The target is a Nudix hydrolase domain-containing protein from Candidatus Paceibacterota, and the sequence used may represent just one of its domains.

Target sequence: MATNLPKQKTLIRPGVKALIVHQNKVLVIKEHVIKNGKTVDVNDFPGGGIEFGESLRETLIREVKEEVGLDINIKQVVGAWDFVMGELEHELPEKCGVQIVCIGYECSLKTKQKIDTTKNPAKEDIFEAKWYSKEELLANNGKMFGHPGMIEAIKKLNI

The site was a largely hydrophobic stretch of β-strands, bordered by helices and loops. The starting binder, a 64-residue miniprotein, laid two helices across it.

Starting binder: MEEFEDFSFMSAAELRPLLQQLIRELQEAIRSGNSEEAERVLRLIAQAVRAYNRQAERERRRER

Predicted structure:
Amino acid sequence: MATNLPKQKTLIRPGVKALIVHQNKVLVIKEHVIKNGKTVDVNDFPGGGIEFGESLRETLIREVKEEVGLDINIKQVVGAWDFVMGELEHELPEKCGVQIVCIGYECSLKTKQKIDTTKNPAKEDIFEAKWYSKEELLANNGKMFGHPGMIEAIKKLNI
Amino acid sequence: MEEFEDFSFMSAAELRPLLQQLIRELQEAIRSGNSEEAERVLRLIAQAVRAYNRQAERERRRER
């Protein structure tokens, strides 16, 4: 039991993610994150944390536009997942850190559009956005993604 | 059936197991294909998280 912990960040952050489908492919972003003091690349879907005063769907539409420059239609929830984010090692519930709890929505493009990641918020380090087939995403037991819930969401897509 | 939860009267210690339960309910709604329920439960999680963060910060300030 820790007796003299520093200030802690938010322990749980709810969020929303877009599995955007276009021509039977899904958009995947890559971003730099710091893990155990090292920069690593991770694959993720566009989206972000829920803000006070926004509905879940409003948050998703805004985050997708900010991160990848796309206007989307939201179809349905296809999955949920959670993971621990941050440099701090921790054991729940006694350690500090941030646990992200997300739902994923199947989405489509409103119109033909070009991806634009050059306008994303400065605190997000997205450096690539690319379309992948379902087969590519599920290859090697879904090794691209770090969470089984993301893999299950991909499997539920209507593609 | 509408659910109304008043999280303002719960301590951080009380809210933590509630959040864990809500996460399990979210996963169940997803597994059953109930998108409306999944969205409802995530909104409850967001409300409970907001209450949790406020209570934890209040407790930390008093210890200074």

Helix 1 reached the target's I12, V101 and A80, while helix 2 ran from the target's V77 past L56 and P14 to F52. All structures and binding effects here were computed, and none has been checked by experiment. Each variant added one binder mutation to the current lead, initially the starting design, and was compared with that lead.

## Variant 1: I23->V

The binder's I23, in helix 1, rested against the target's V101. Shortening it to valine gave a variant that was predicted to bind worse, and the model could not place it reliably on the target. The extra carbon of isoleucine may have been needed to reach the strand.

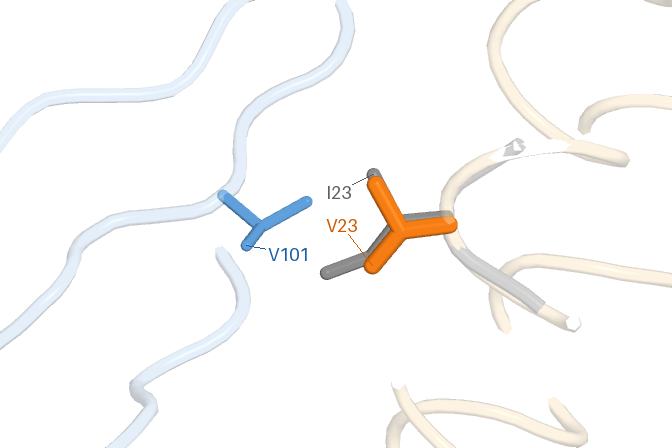
I23->V overlaid on the earlier pose near V101, with the old side chain in gray, the new one in orange and target residues in blue. Only one of the repeated predictions is pictured each time, with dashes for its possible hydrogen bonds; a bond that most other predictions lack is treated as absent in the text.

## Variant 2: I30->Y

Further along helix 1, I30 lay over the target's V77, G79 and A80, and its backbone hydrogen-bonded to K156. Tyrosine here was disfavored by the calculation. No dependable pose emerged, perhaps because a long, rigid ring could not fit where the helix ran close to the target's backbone.

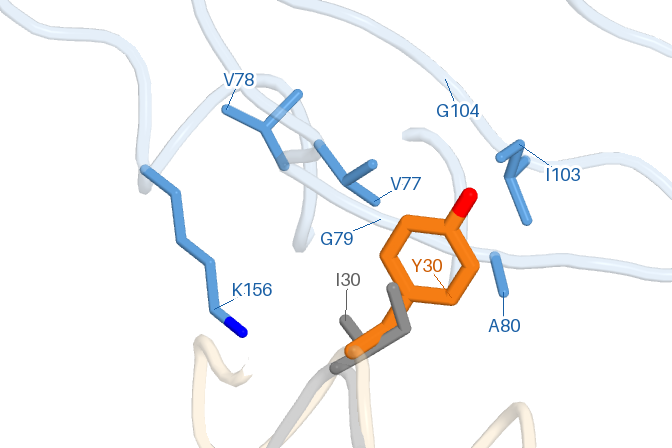
I30->Y overlaid on the earlier pose, with target V77, G79, A80 and K156.

## Variant 3: L42->K

L42, in helix 2, sat among the target's P14, I50, L56 and I103. The lysine variant underperformed badly in silico, and its binding mode was uncertain. Burying a charge among these nonpolar side chains probably cost too much lost hydration.

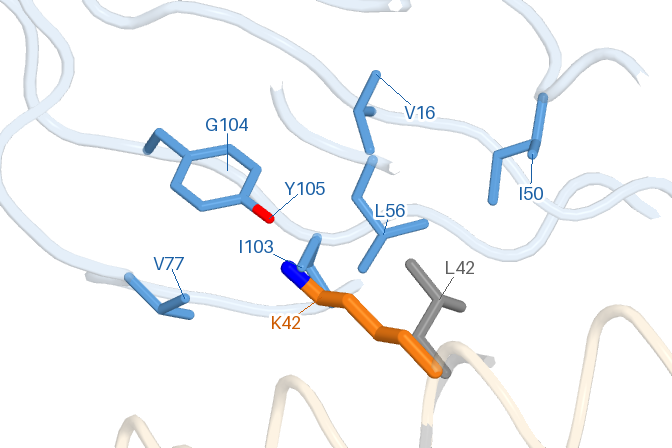
L42->K overlaid on the earlier pose, with target I50, L56 and I103.

## Variant 4: L42->F

The same leucine, in its hydrophobic pocket, was next replaced by phenylalanine. This variant was predicted to bind far better and became the current lead.

The ring kept leucine's partners and also reached the target's V101 and C102, suggesting that it filled previously empty space. Elsewhere, the binder's Y52 met the target's I12, N53 hydrogen-bonded to the I12 backbone, and I30 settled against K156. The binder's S35 and E39 lost their packing against V77 and L56, respectively.

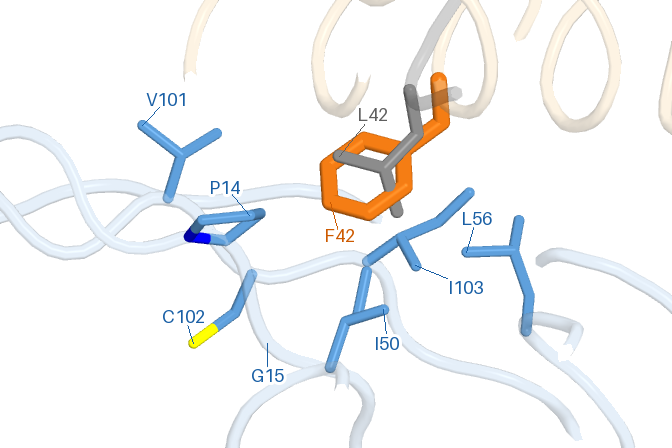
L42->F among target P14, I50, L56, V101, C102 and I103.

## Variant 5: E39->W

The binder's E39 formed a salt bridge with the target's R57 and both touched and hydrogen-bonded to Y105. The calculation strongly disfavored tryptophan in its place, leaving no trustworthy pose. An indole cannot reproduce the carboxylate's charge pairing, and its bulk may have added to the penalty.

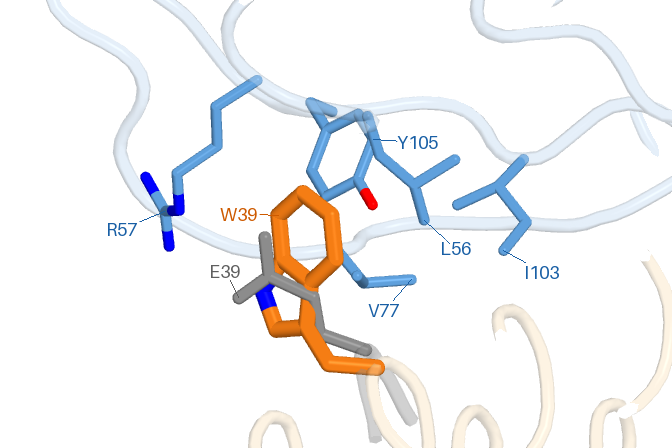
E39->W beside target L56, R57 and Y105.

## Variant 6: R43->Y

One turn along, the binder's R43 leaned on the target's L56. Exchanging it for tyrosine left predicted binding about the same, and the lead was retained. The ring also lay against L56, and the binder's E39 gained packing against R57. Arginine's charge did not appear to be needed here.

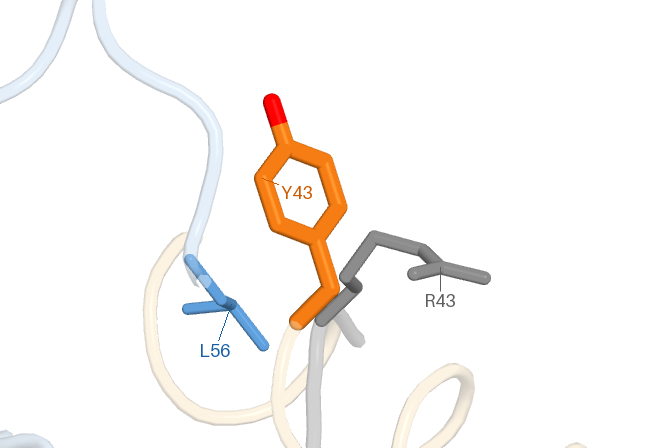
R43->Y next to target L56.

## Variant 7: F42->Y

The binder's F42, surrounded by the target's P14, I50, L56 and V101 through I103, was given a hydroxyl. The variant performed on a par with the lead in silico and was not adopted.

Tyrosine preserved the packing and added hydrogen bonds to the backbone of the target's G15 and V101. These may only have repaid the cost of taking the hydroxyl out of water.

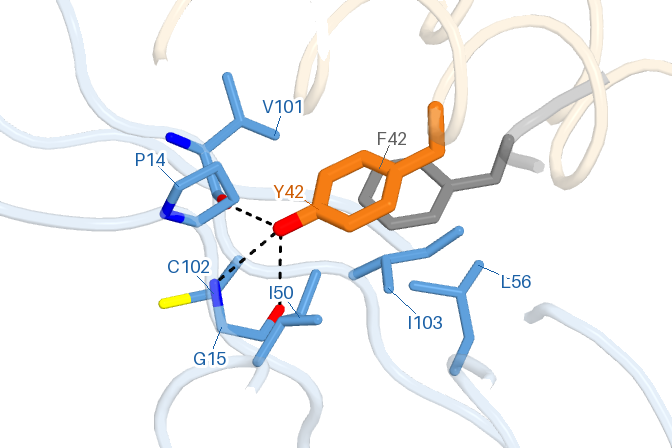
F42->Y with target P14, G15, I50, L56 and V101 through I103.

## Variant 8: S35->V

Near the start of helix 2, S35 touched the target's Q76 and hydrogen-bonded to the backbone of V77. With valine there, the binder was predicted to bind much worse and could not be docked with confidence. Valine has no hydroxyl to satisfy the strand's backbone, and its branched shape may also have crowded the site.

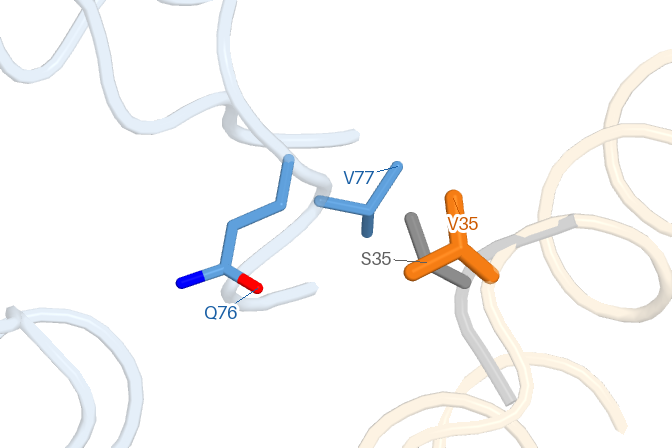
S35->V beside target Q76 and V77.

## Variant 9: A46->E

The binder's A46 only grazed the target's P14 and I50. Glutamate was neither favored nor disfavored by the calculation, so alanine stayed.

The longer side chain packed against both residues, while the binder's F42 lost I50. The binder's S35, E39 and R60 gained contact with the target's V77, L56 and P93, respectively. Any benefit may have been offset by placing a charge beside a nonpolar patch.

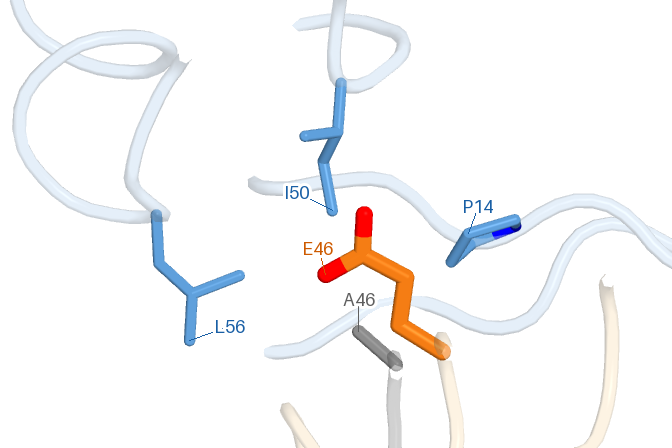
A46->E near target P14, I50 and L56.

## Variant 10: E63->H

At the far end of helix 2, E63 made only glancing contact with the target's P6. Histidine made no real difference to predicted binding and was not kept. It found no lasting partner, consistent with a peripheral position that contributed little in this lead.

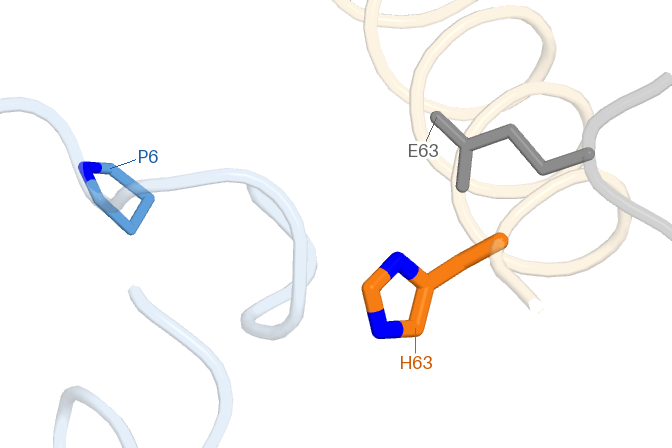
E63->H near target P6.

## Variant 11: L19->Y

In helix 1, L19 was just within reach of the target's I12. The tyrosine variant outperformed the current lead in silico and replaced it, carrying F42 forward as well.

Y19 lay against T3, N4 and L5 in the target's N-terminal loop. The binder's Q20 now touched and hydrogen-bonded to N4, and S35 regained packing against V77. The larger ring probably gave this partly polar loop a surface to settle on.

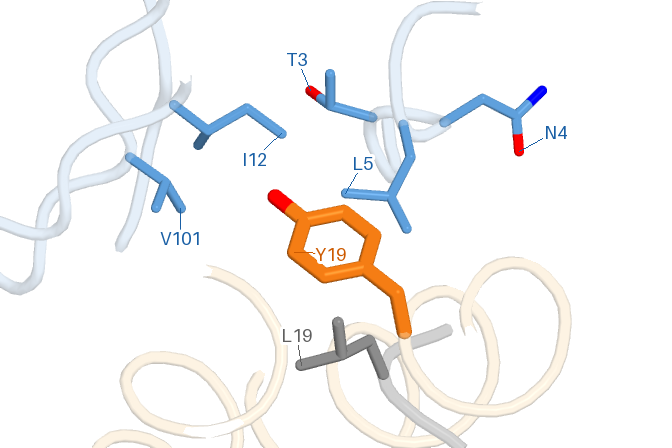
L19->Y with target T3, N4, L5 and I12.

## Variant 12: E63->A

In the new lead, the binder's E63 formed a salt bridge with the target's K9. Trimming it to alanine was disfavored by the calculation.

A63 made no persistent contact, the pose shifted, and the binder's R16 lost its packing against the target's L5 and its hydrogen bonds to the L5 and P6 backbone. Since histidine had been tolerated in the previous lead, the penalty may have reflected this wider loosening of the loop more than the missing charge.

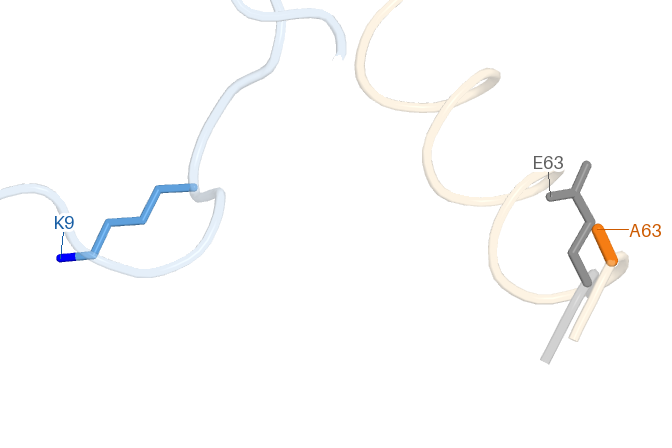
E63->A near target K9.

## Variant 13: R43->S

The binder's R43, still resting on the target's L56, was changed to serine. Predicted binding was essentially unchanged, and arginine was retained. Serine scarcely reached L56, and the binder's Q20, S35 and E39 lost packing against N4, V77 and L56, respectively. With both tyrosine and serine tolerated, position 43 seemed to carry little of the interface.

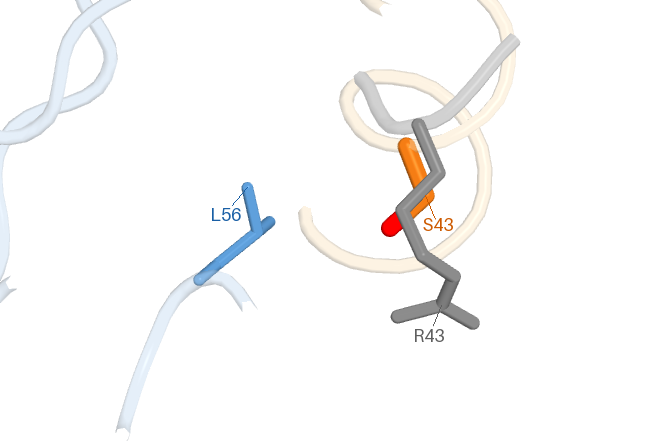
R43->S next to target L56.

## Variant 14: R60->H

Late in helix 2, R60 lay against the target's K9 and P93. The histidine variant matched the lead in silico without displacing it. H60 had no steady partner, the binder's Y52 left the target's I12, and the bridge from E63 to K9 disappeared. These contacts, including the salt bridge, were apparently dispensable.

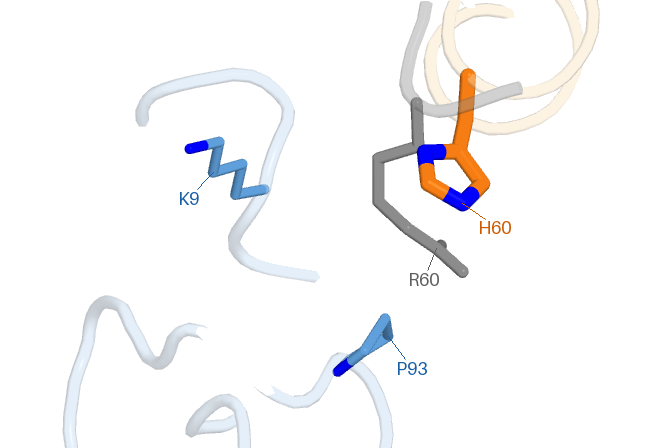
R60->H near target K9 and P93.

## Variant 15: N53->V

The binder's N53 touched the target's L11 and I12 and hydrogen-bonded to the I12 backbone. Valine at this position was predicted to bind worse.

It kept only the packing against I12. The pose moved, and the binder's R16 again lost its hold on the target's L5 and P6. A β-branched residue is awkward in a helix and may have disturbed the fit against this strand.

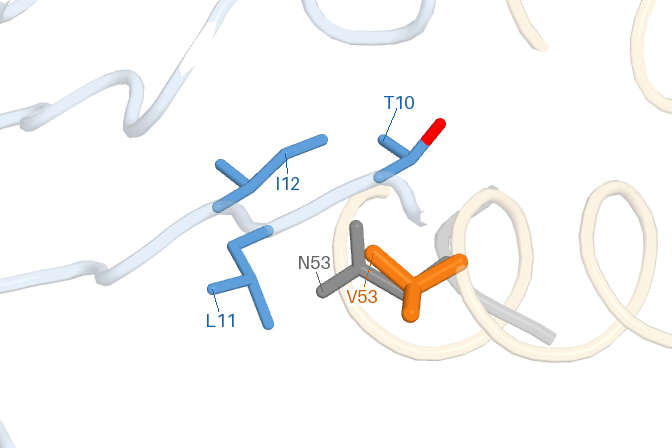
N53->V beside target T10, L11 and I12.

## Variant 16: A38->I

The binder's A38 faced the target's V77 directly. Enlarging it to isoleucine caused the variant to underperform severely in silico, with no credible pose. The helix probably approached the strand too closely to admit a bulky, branched side chain, even a hydrophobic one.

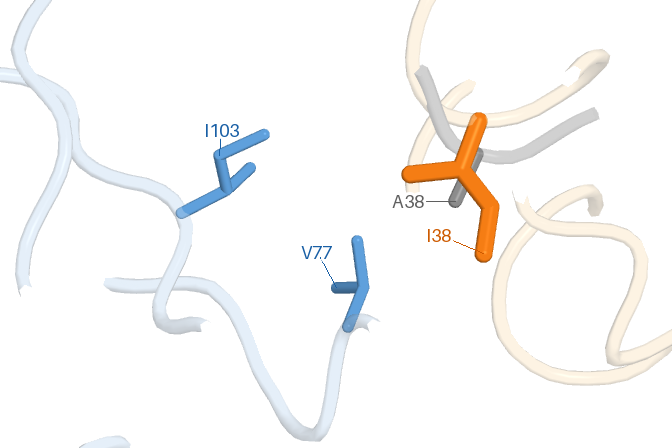
A38->I near target V77 and I103.

## Variant 17: Q20->E

The binder's Q20 packed against and hydrogen-bonded to the target's N4. The calculation was indifferent to glutamate here, and the lead stood. E20 only brushed N4, the binder's R16 lost its bond to the P6 backbone, and E63 parted from K9. The glutamine's hydrogen bond therefore seemed a minor part of the loop's attachment.

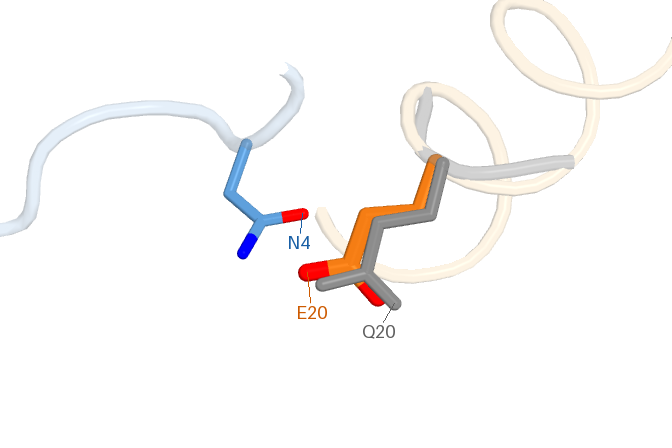
Q20->E beside target N4.

## Variant 18: N53->K

N53, with its contacts to the target's L11 and I12 and its bond to the I12 backbone, was changed to lysine. This variant was predicted to bind about as well as the lead and was not carried forward.

K53 only skimmed the target's I12 and R13. The binder's Q20 and Y52 lost packing against N4 and P6, respectively, and the bridge from E63 to K9 broke. Lysine gave up the backbone hydrogen bond just as valine had, so valine's penalty more likely came from its shape or nonpolar character.

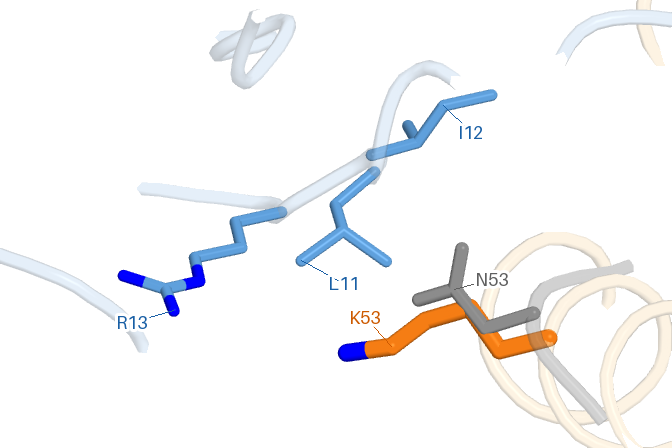
N53->K beside target L11, I12 and R13.

## The final design and the target's preferences

The best design overall was variant 11, combining L42->F and L19->Y. It was predicted to bind far better than the starting binder, and its interface was modeled with confidence.

Final binder: MEEFEDFSFMSAAELRPLYQQLIRELQEAIRSGNSEEAERVFRLIAQAVRAYNRQAERERRRER

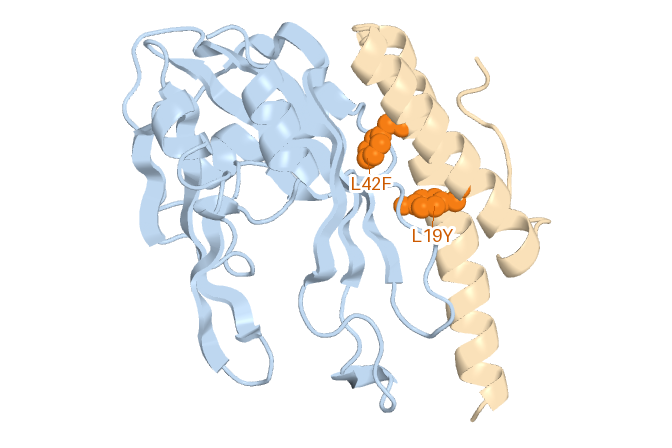
The whole final complex, with the target in pale blue, the binder in pale orange and the side chains changed from the start as orange spheres.

The predictions favored, above all, an aromatic ring at binder position 42, in the pocket lined by the target's P14, L56 and V101 through I103. Phenylalanine and tyrosine served about equally, whereas lysine was strongly disfavored. Tyrosine at binder position 19 brought a smaller gain by engaging the target's N-terminal loop, which the binder's R16 and Y52 also held.

Around the target's V77, the calculations favored keeping the close fit: serine at binder position 35 to bond with the backbone, a small alanine at 38, and isoleucine rather than tyrosine at 30. They also favored glutamate at 39, facing the target's R57 and Y105, and isoleucine over valine at 23.

Binder positions 20, 43, 46 and 60 tolerated the substitutions tried, without a predicted gain. Positions 53 and 63 accepted some polar replacements, but valine at 53 and alanine at 63 were disfavored, each alongside a shifted pose and the loss of R16's loop contacts. The changes most clearly to avoid, by these predictions, were a charge in the central pocket, added bulk against the V77 strand, and hydrophobic replacements for the binder's S35 or E39.